# Reading a nanobody interface through its variants

The target is a DNA-binding PadR family transcriptional regulator: MFGAGDLRFVILQLISEKPSHGYEIIKSIQERLGGMYAPSPGVVYPMLTMLEEMGHATVVSEGARKLYTITEEGSKALAENKAVVEALFARMDRTRTEQANDRAPQIERAVENFRMALRMKAGPLTTEQIHAITDIIDAAAKQIERV

The starting binder is a 126-residue nanobody: EVQLVESGGGLVQPGGSLRLSCAASGFTLSSGTNSWVRQAPGKGLEWIGRINSDGFIRYNPSLKSLVTISRDNSKNTLYLQMNSLRAEDTATYYCAREDDDSSGLLGFLSGETTYWGQGTTVTVSS

The site has two parts. The binder's CDR2 pairs backbone to backbone with the target stretch from Met36 to Ser40, beside a hydrophobic patch that includes the target's N terminus. CDR3 and the framework lie against a helical face carrying target Glu108, Arg115, Met116 and Arg119.

All structures and outcomes here are computed rather than measured, with each change in binding reflecting how a structure prediction model rates the interface. Each variant is compared with the parent sequence, the best design so far. Numbering runs sequentially along each chain and follows no antibody scheme.

## Y59R

Q: Binder Tyr59, in CDR2, shares a backbone hydrogen bond with target Met36. What does arginine do here?

A: It ranks about the same, and the parent sequence stays. Arg59 makes no steady contact and the pose shifts, losing hydrogen bonds to target Met1 and Ser40. New packing against target Arg109 and Arg115 may compensate.

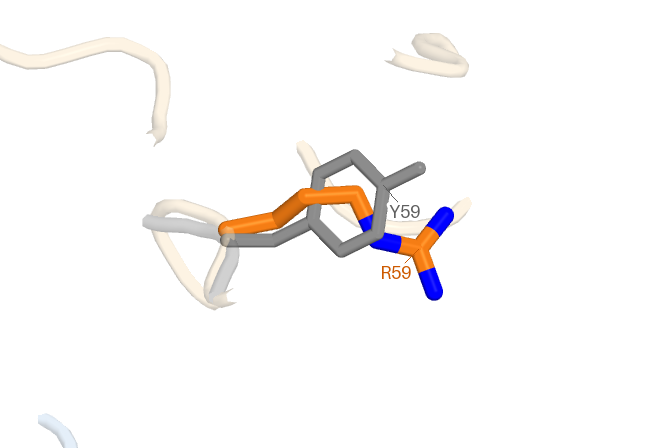
Y59R with the old binder laid onto the new pose, old side chain gray and new orange; target residues, blue in other close-ups, are too distant to draw. Here and below, any dashes link polar atoms that lie close in one sampled model; the text follows the consensus of the predictions, so the two can differ.

## S103D

Q: Binder Ser103, in CDR3, grazes target Arg115 and Arg119. How does aspartate fare?

A: The calculation is indifferent, so serine stays. Despite the positive charges nearby, Asp103 finds no lasting partner.

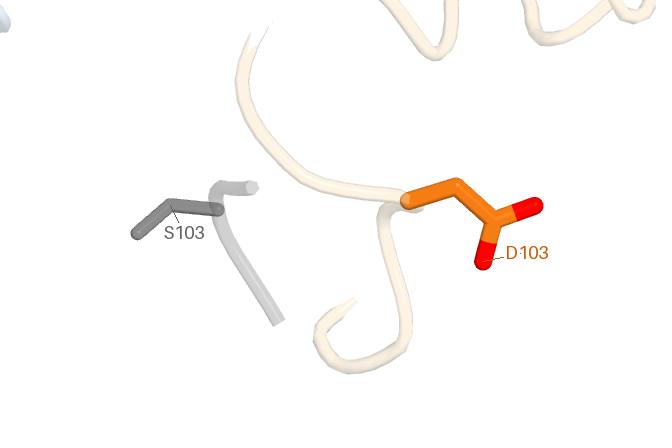
S103D with the old binder laid onto the new pose and no target residue in range.

## I57M

Q: Binder Ile57, in CDR2, pairs its backbone with target Ala38. What follows from methionine?

A: The ranking hardly moves, and isoleucine stays. Met57 keeps the hydrogen bond and adds packing on target Ala38 and Ser40, suggesting that the backbone does the main work here.

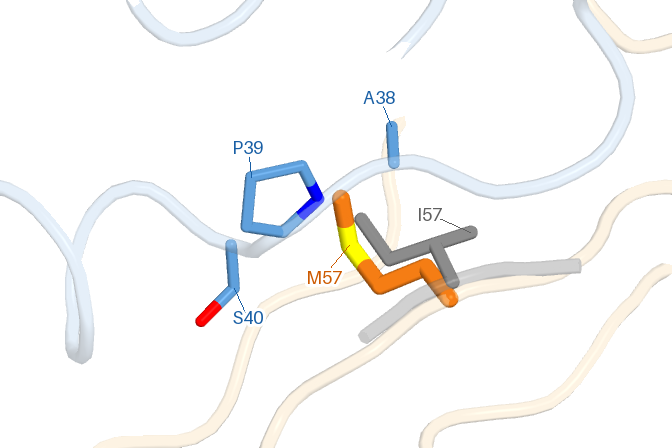
I57M beside target Ala38, Pro39 and Ser40.

## F108W/T114D

Q: In the binder's CDR3, Phe108 rests on target Leu118, Arg119 and Leu125, and Thr114 on Arg119. What if they become tryptophan and aspartate?

A: The pair is predicted to be tolerated, without gain, and is not kept. Trp108 adds a hydrogen bond to the target Leu118 backbone, and Asp114 a salt bridge to Arg119. Binder Trp116 loses contact with target Met116, possibly offsetting these.

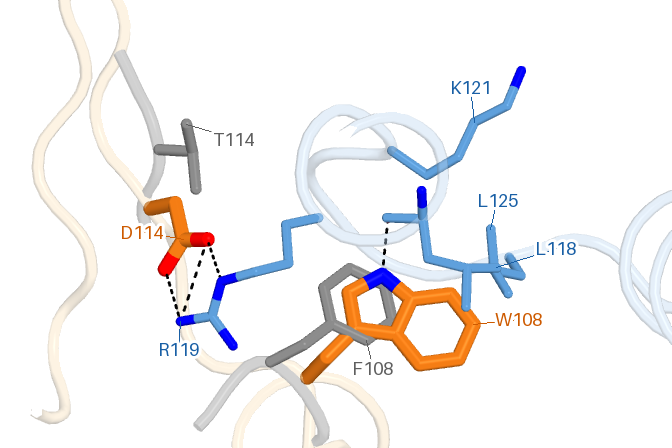
F108W/T114D beside target Leu118, Arg119, Lys121 and Leu125.

## R58E

Q: Binder Arg58, in CDR2, lies against target Tyr37, hydrogen bonds to it and forms a salt bridge with target Glu108. What does reversing its charge do?

A: The variant is less likely to bind, by the model, and is dropped. No reliable pose emerges, so repulsion from Glu108 is only a plausible explanation.

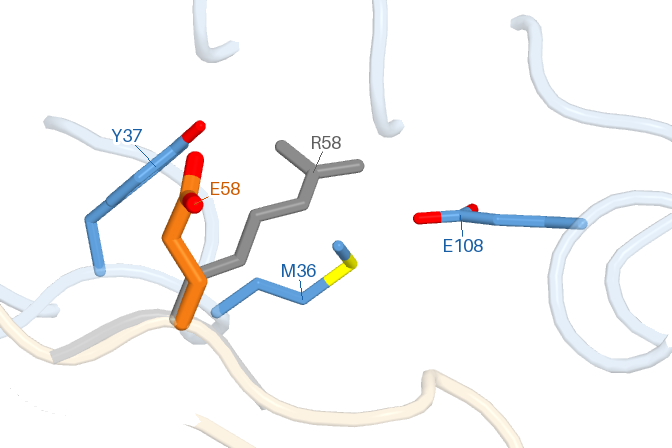
R58E laid onto the earlier pose, with target Met36, Tyr37 and Glu108.

## G104R

Q: Binder Gly104, in CDR3, hydrogen bonds through its backbone to target Arg119. How does arginine compare?

A: The two rank about level, and glycine stays. The hydrogen bond persists, presumably because it needs no particular side chain.

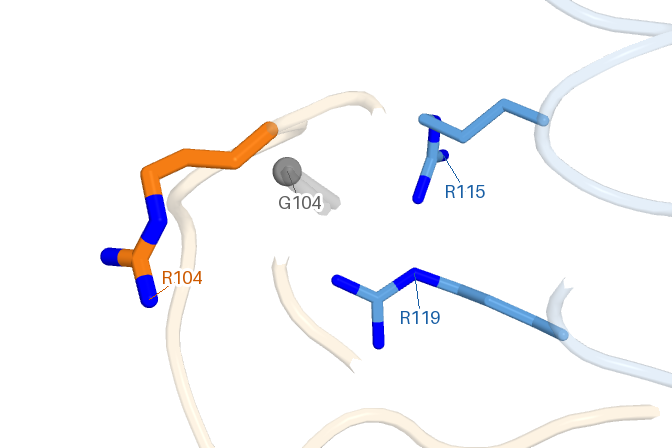
G104R beside target Arg115 and Arg119.

## F56W

Q: Binder Phe56, in CDR2, nestles among target Met1, Phe2, Leu7, Ile29, Leu33, Ala38 and Pro39. What happens with tryptophan?

A: This replacement is favored by the calculation and enters the parent sequence. Trp56 keeps all those neighbors except Leu7, while binder Gly55 gains another hydrogen bond to target Ser40. The broader ring probably covers the hydrophobic patch more fully.

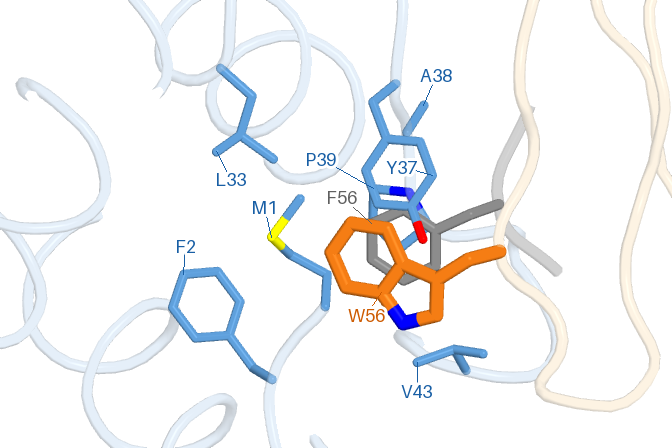
F56W among target residues including Met1, Phe2, Leu33 and Pro39.

## E112I/T114Q

Q: Two binder CDR3 residues engage target Arg119, Glu112 by a salt bridge and Thr114 by a hydrogen bond and packing. What do isoleucine and glutamine bring?

A: The variant is a far poorer predicted binder and is set aside. Ile112 only brushes Arg119, and Gln114 packs without the hydrogen bond. Binder Glu98 and Gly104 also lose their polar links to that arginine. Stripping so many partners from one charge is probably costly, though neither replacement can be blamed alone.

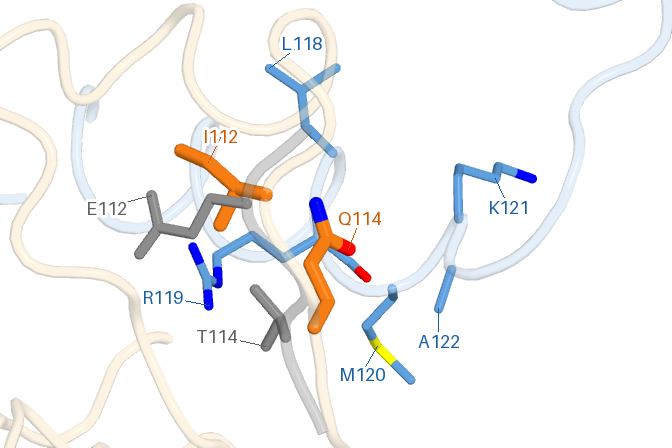
E112I/T114Q beside target Leu118 through Ala122.

## I51V

Q: Binder Ile51, in CDR2, just reaches target Ser40. Does shortening it to valine matter?

A: Hardly, by the model, and isoleucine stays. Val51 has no steady target contact, which suggests the original touch contributes little.

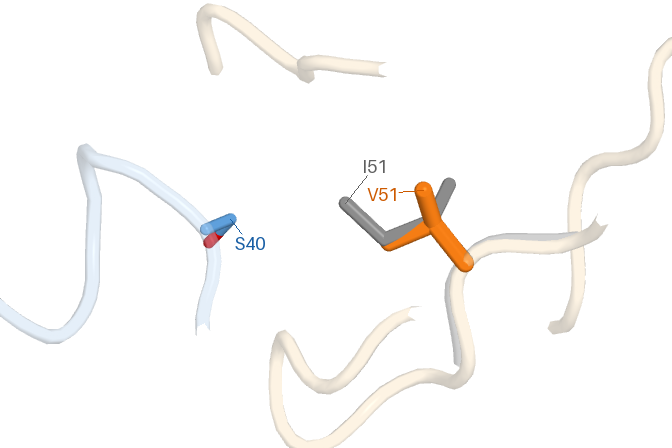
I51V near target Ser40.

## W56A

Q: Binder Trp56 covers target Met1, Phe2, Ile29, Leu33, Ala38 and Pro39. What if alanine takes its place?

A: The replacement is predicted to be damaging, so tryptophan stays. The pose shifts, leaving Ala56 with only a glancing contact to target Glu98, and binder Gly55 loses its bonds to target Ser40. The ring appears to anchor CDR2.

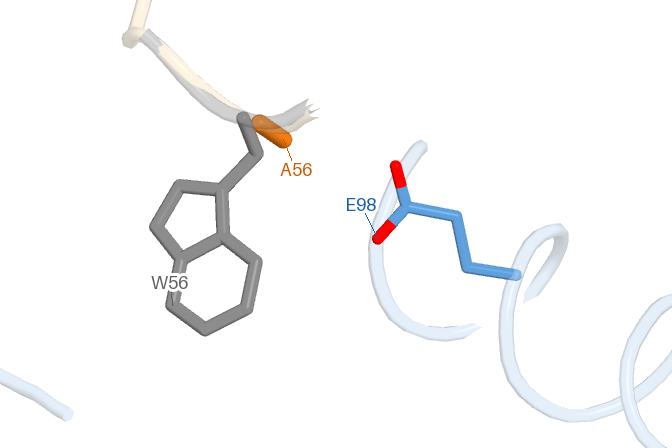
W56A with the old binder laid onto the new pose, near target Glu98.

## W56E

Q: How does glutamate fare in place of binder Trp56, on that same patch?

A: It ranks far worse and is discarded. The model settles on no dependable pose, probably because the ring is gone and a charge would have to shed water among nonpolar neighbors.

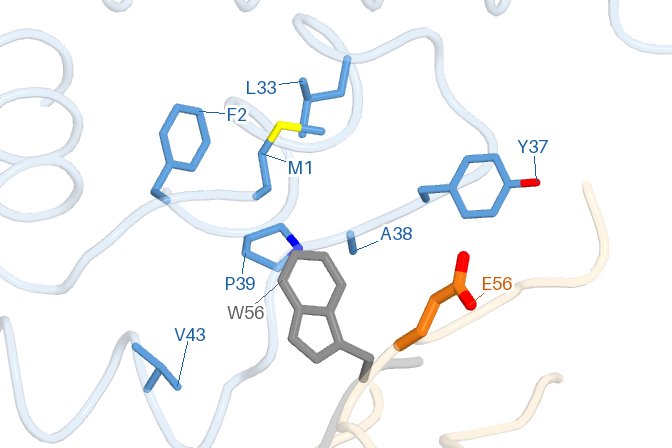
W56E with target residues including Met1, Phe2, Leu33 and Pro39.

## S103G

Q: Binder Ser103 now lightly touches target Arg115. What comes of removing its side chain?

A: Predicted binding is essentially unchanged, and serine stays. Gly103, like aspartate earlier, makes no steady contact, so the position looks peripheral.

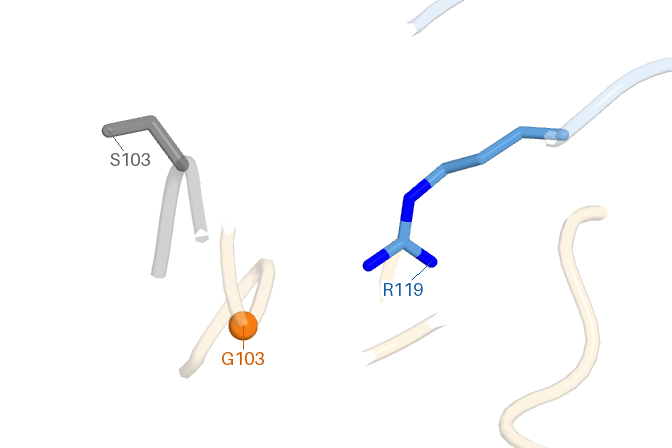
S103G with the old binder laid onto the new pose, near target Arg119.

## E98Y/F108W

Q: In CDR3, binder Glu98 forms salt bridges with target Arg115 and Arg119, while binder Phe108 leans on target Leu118. What do tyrosine and tryptophan do together?

A: They make a better predicted binder, and both join the parent sequence. Tyr98 trades the salt bridges for packing on target Met116 and Arg119, and Trp108 reaches target Leu118 and Leu125. Broad rings may suit these nonpolar surfaces, including the arginine's stem. Neither replacement is made alone here, so the credit belongs to the pair.

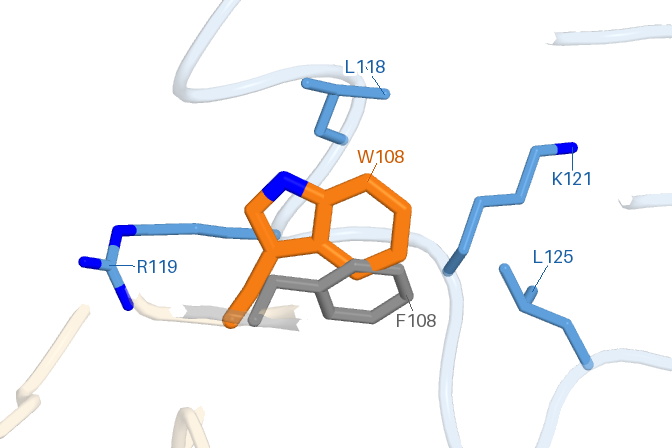
F108W beside target Leu118, Arg119, Lys121 and Leu125.

## R58M

Q: Binder Arg58 now contacts target Met36 and Tyr37, retaining its hydrogen bond to Tyr37 and salt bridge to Glu108. Where does methionine rank?

A: It ranks better and is carried forward. Met58 gives up both polar bonds and lies against all three target residues. Taken with the glutamate result, this suggests the spot rewards a long nonpolar side chain, accepts positive charge and resists negative charge.

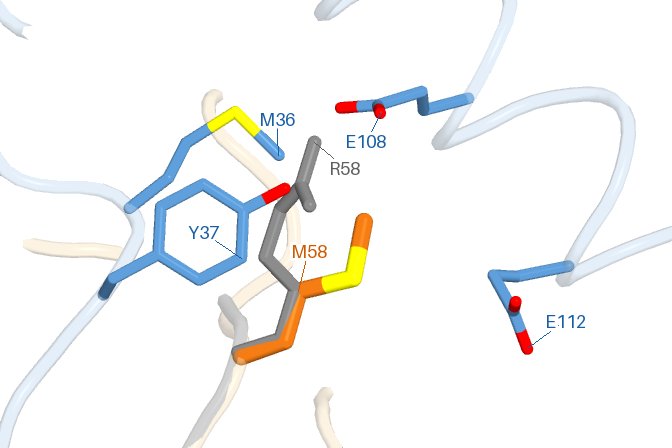
R58M beside target Met36, Tyr37, Glu108 and Glu112.

## W56F

Q: Binder Trp56 still spans the hydrophobic patch. In this parent sequence, what does returning to phenylalanine do?

A: It is disfavored by the calculation, and tryptophan stays. Phe56 touches target Met1, Phe2, Ala38 and Pro39 but here misses Ile29 and Leu33, supporting the idea that ring size matters.

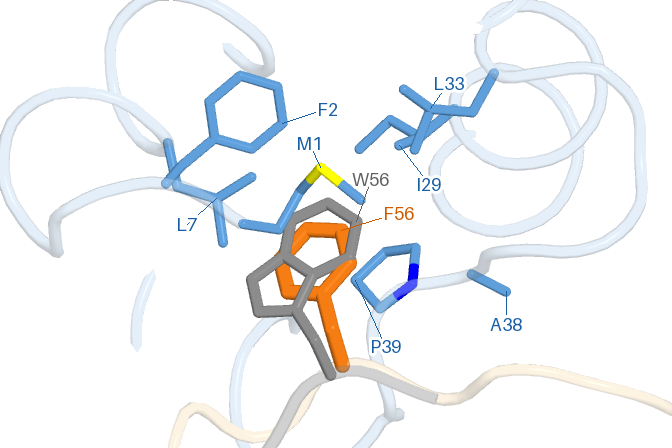
W56F among target residues including Met1, Phe2, Ile29 and Leu33.

## G104E

Q: Binder Gly104 now only skims target Arg115. What is the effect of glutamate?

A: The model sees little difference, so glycine remains. Glu104 also just skims the arginine, forming no salt bridge. With either charge tolerated, this side chain probably contributes little.

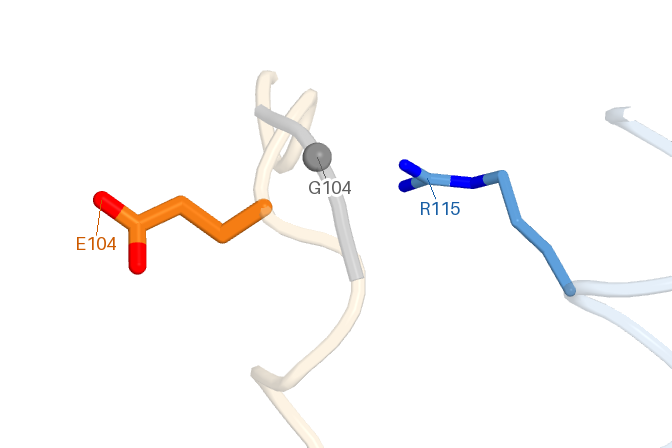
G104E near target Arg115.

## W108M

Q: Binder Trp108 lies on target Leu118, Arg119 and Leu125 and hydrogen bonds to the Leu118 backbone. How does methionine compare?

A: It is predicted to be tolerated, ranking about the same, and tryptophan stays. Met108 contacts target Arg115, Leu118 and Arg119, so hydrophobic bulk may suffice. Binder Glu112 and Thr114 lose their polar bonds to Arg119 while the binder Ser102 backbone gains one, suggesting that these partners can vary.

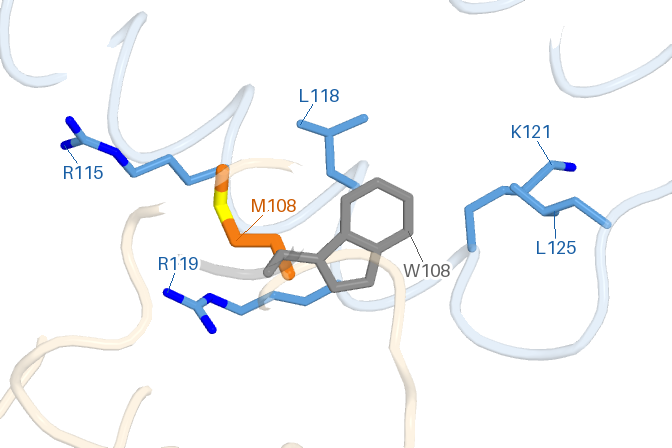
W108M beside target Arg115, Leu118, Arg119, Lys121 and Leu125.

## What this target wants

The best design carries F56W/R58M/E98Y/F108W and ranks far better than the start, with a confidently predicted interface: EVQLVESGGGLVQPGGSLRLSCAASGFTLSSGTNSWVRQAPGKGLEWIGRINSDGWIMYNPSLKSLVTISRDNSKNTLYLQMNSLRAEDTATYYCARYDDDSSGLLGWLSGETTYWGQGTTVTVSS

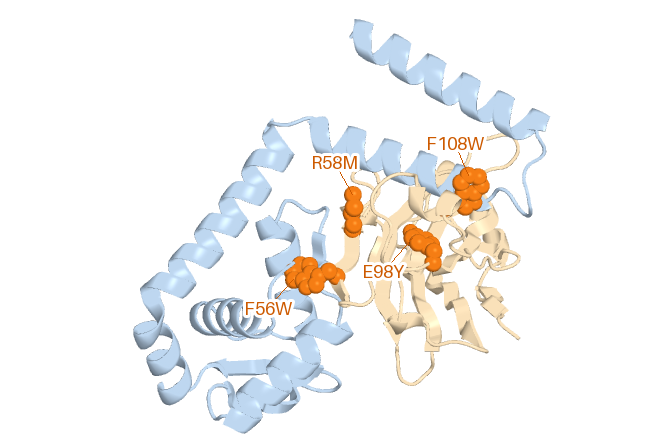
The final complex, target pale blue and binder pale orange, with side chains that differ from the start as orange spheres.

In the binder's CDR2, the predictions favor tryptophan at 56 on the hydrophobic patch and methionine at 58 against target Met36 and Tyr37. Binder positions 55, 57 and 59 supply backbone pairing.

On the helical face, they favor binder Tyr98 and Trp108 together, with methionine also acceptable at 108. Binder Glu112 and Thr114 give target Arg119 polar partners. Framework Val37, Leu45, Trp47 and Trp116 cover the area around target Met116, though no variant tests them.

The predictions argue against a small or acidic residue at binder position 56, an acid at 58, and the paired replacement E112I/T114Q. Charges added at peripheral positions 103 and 104 bring no predicted gain, even when an opposite charge is nearby.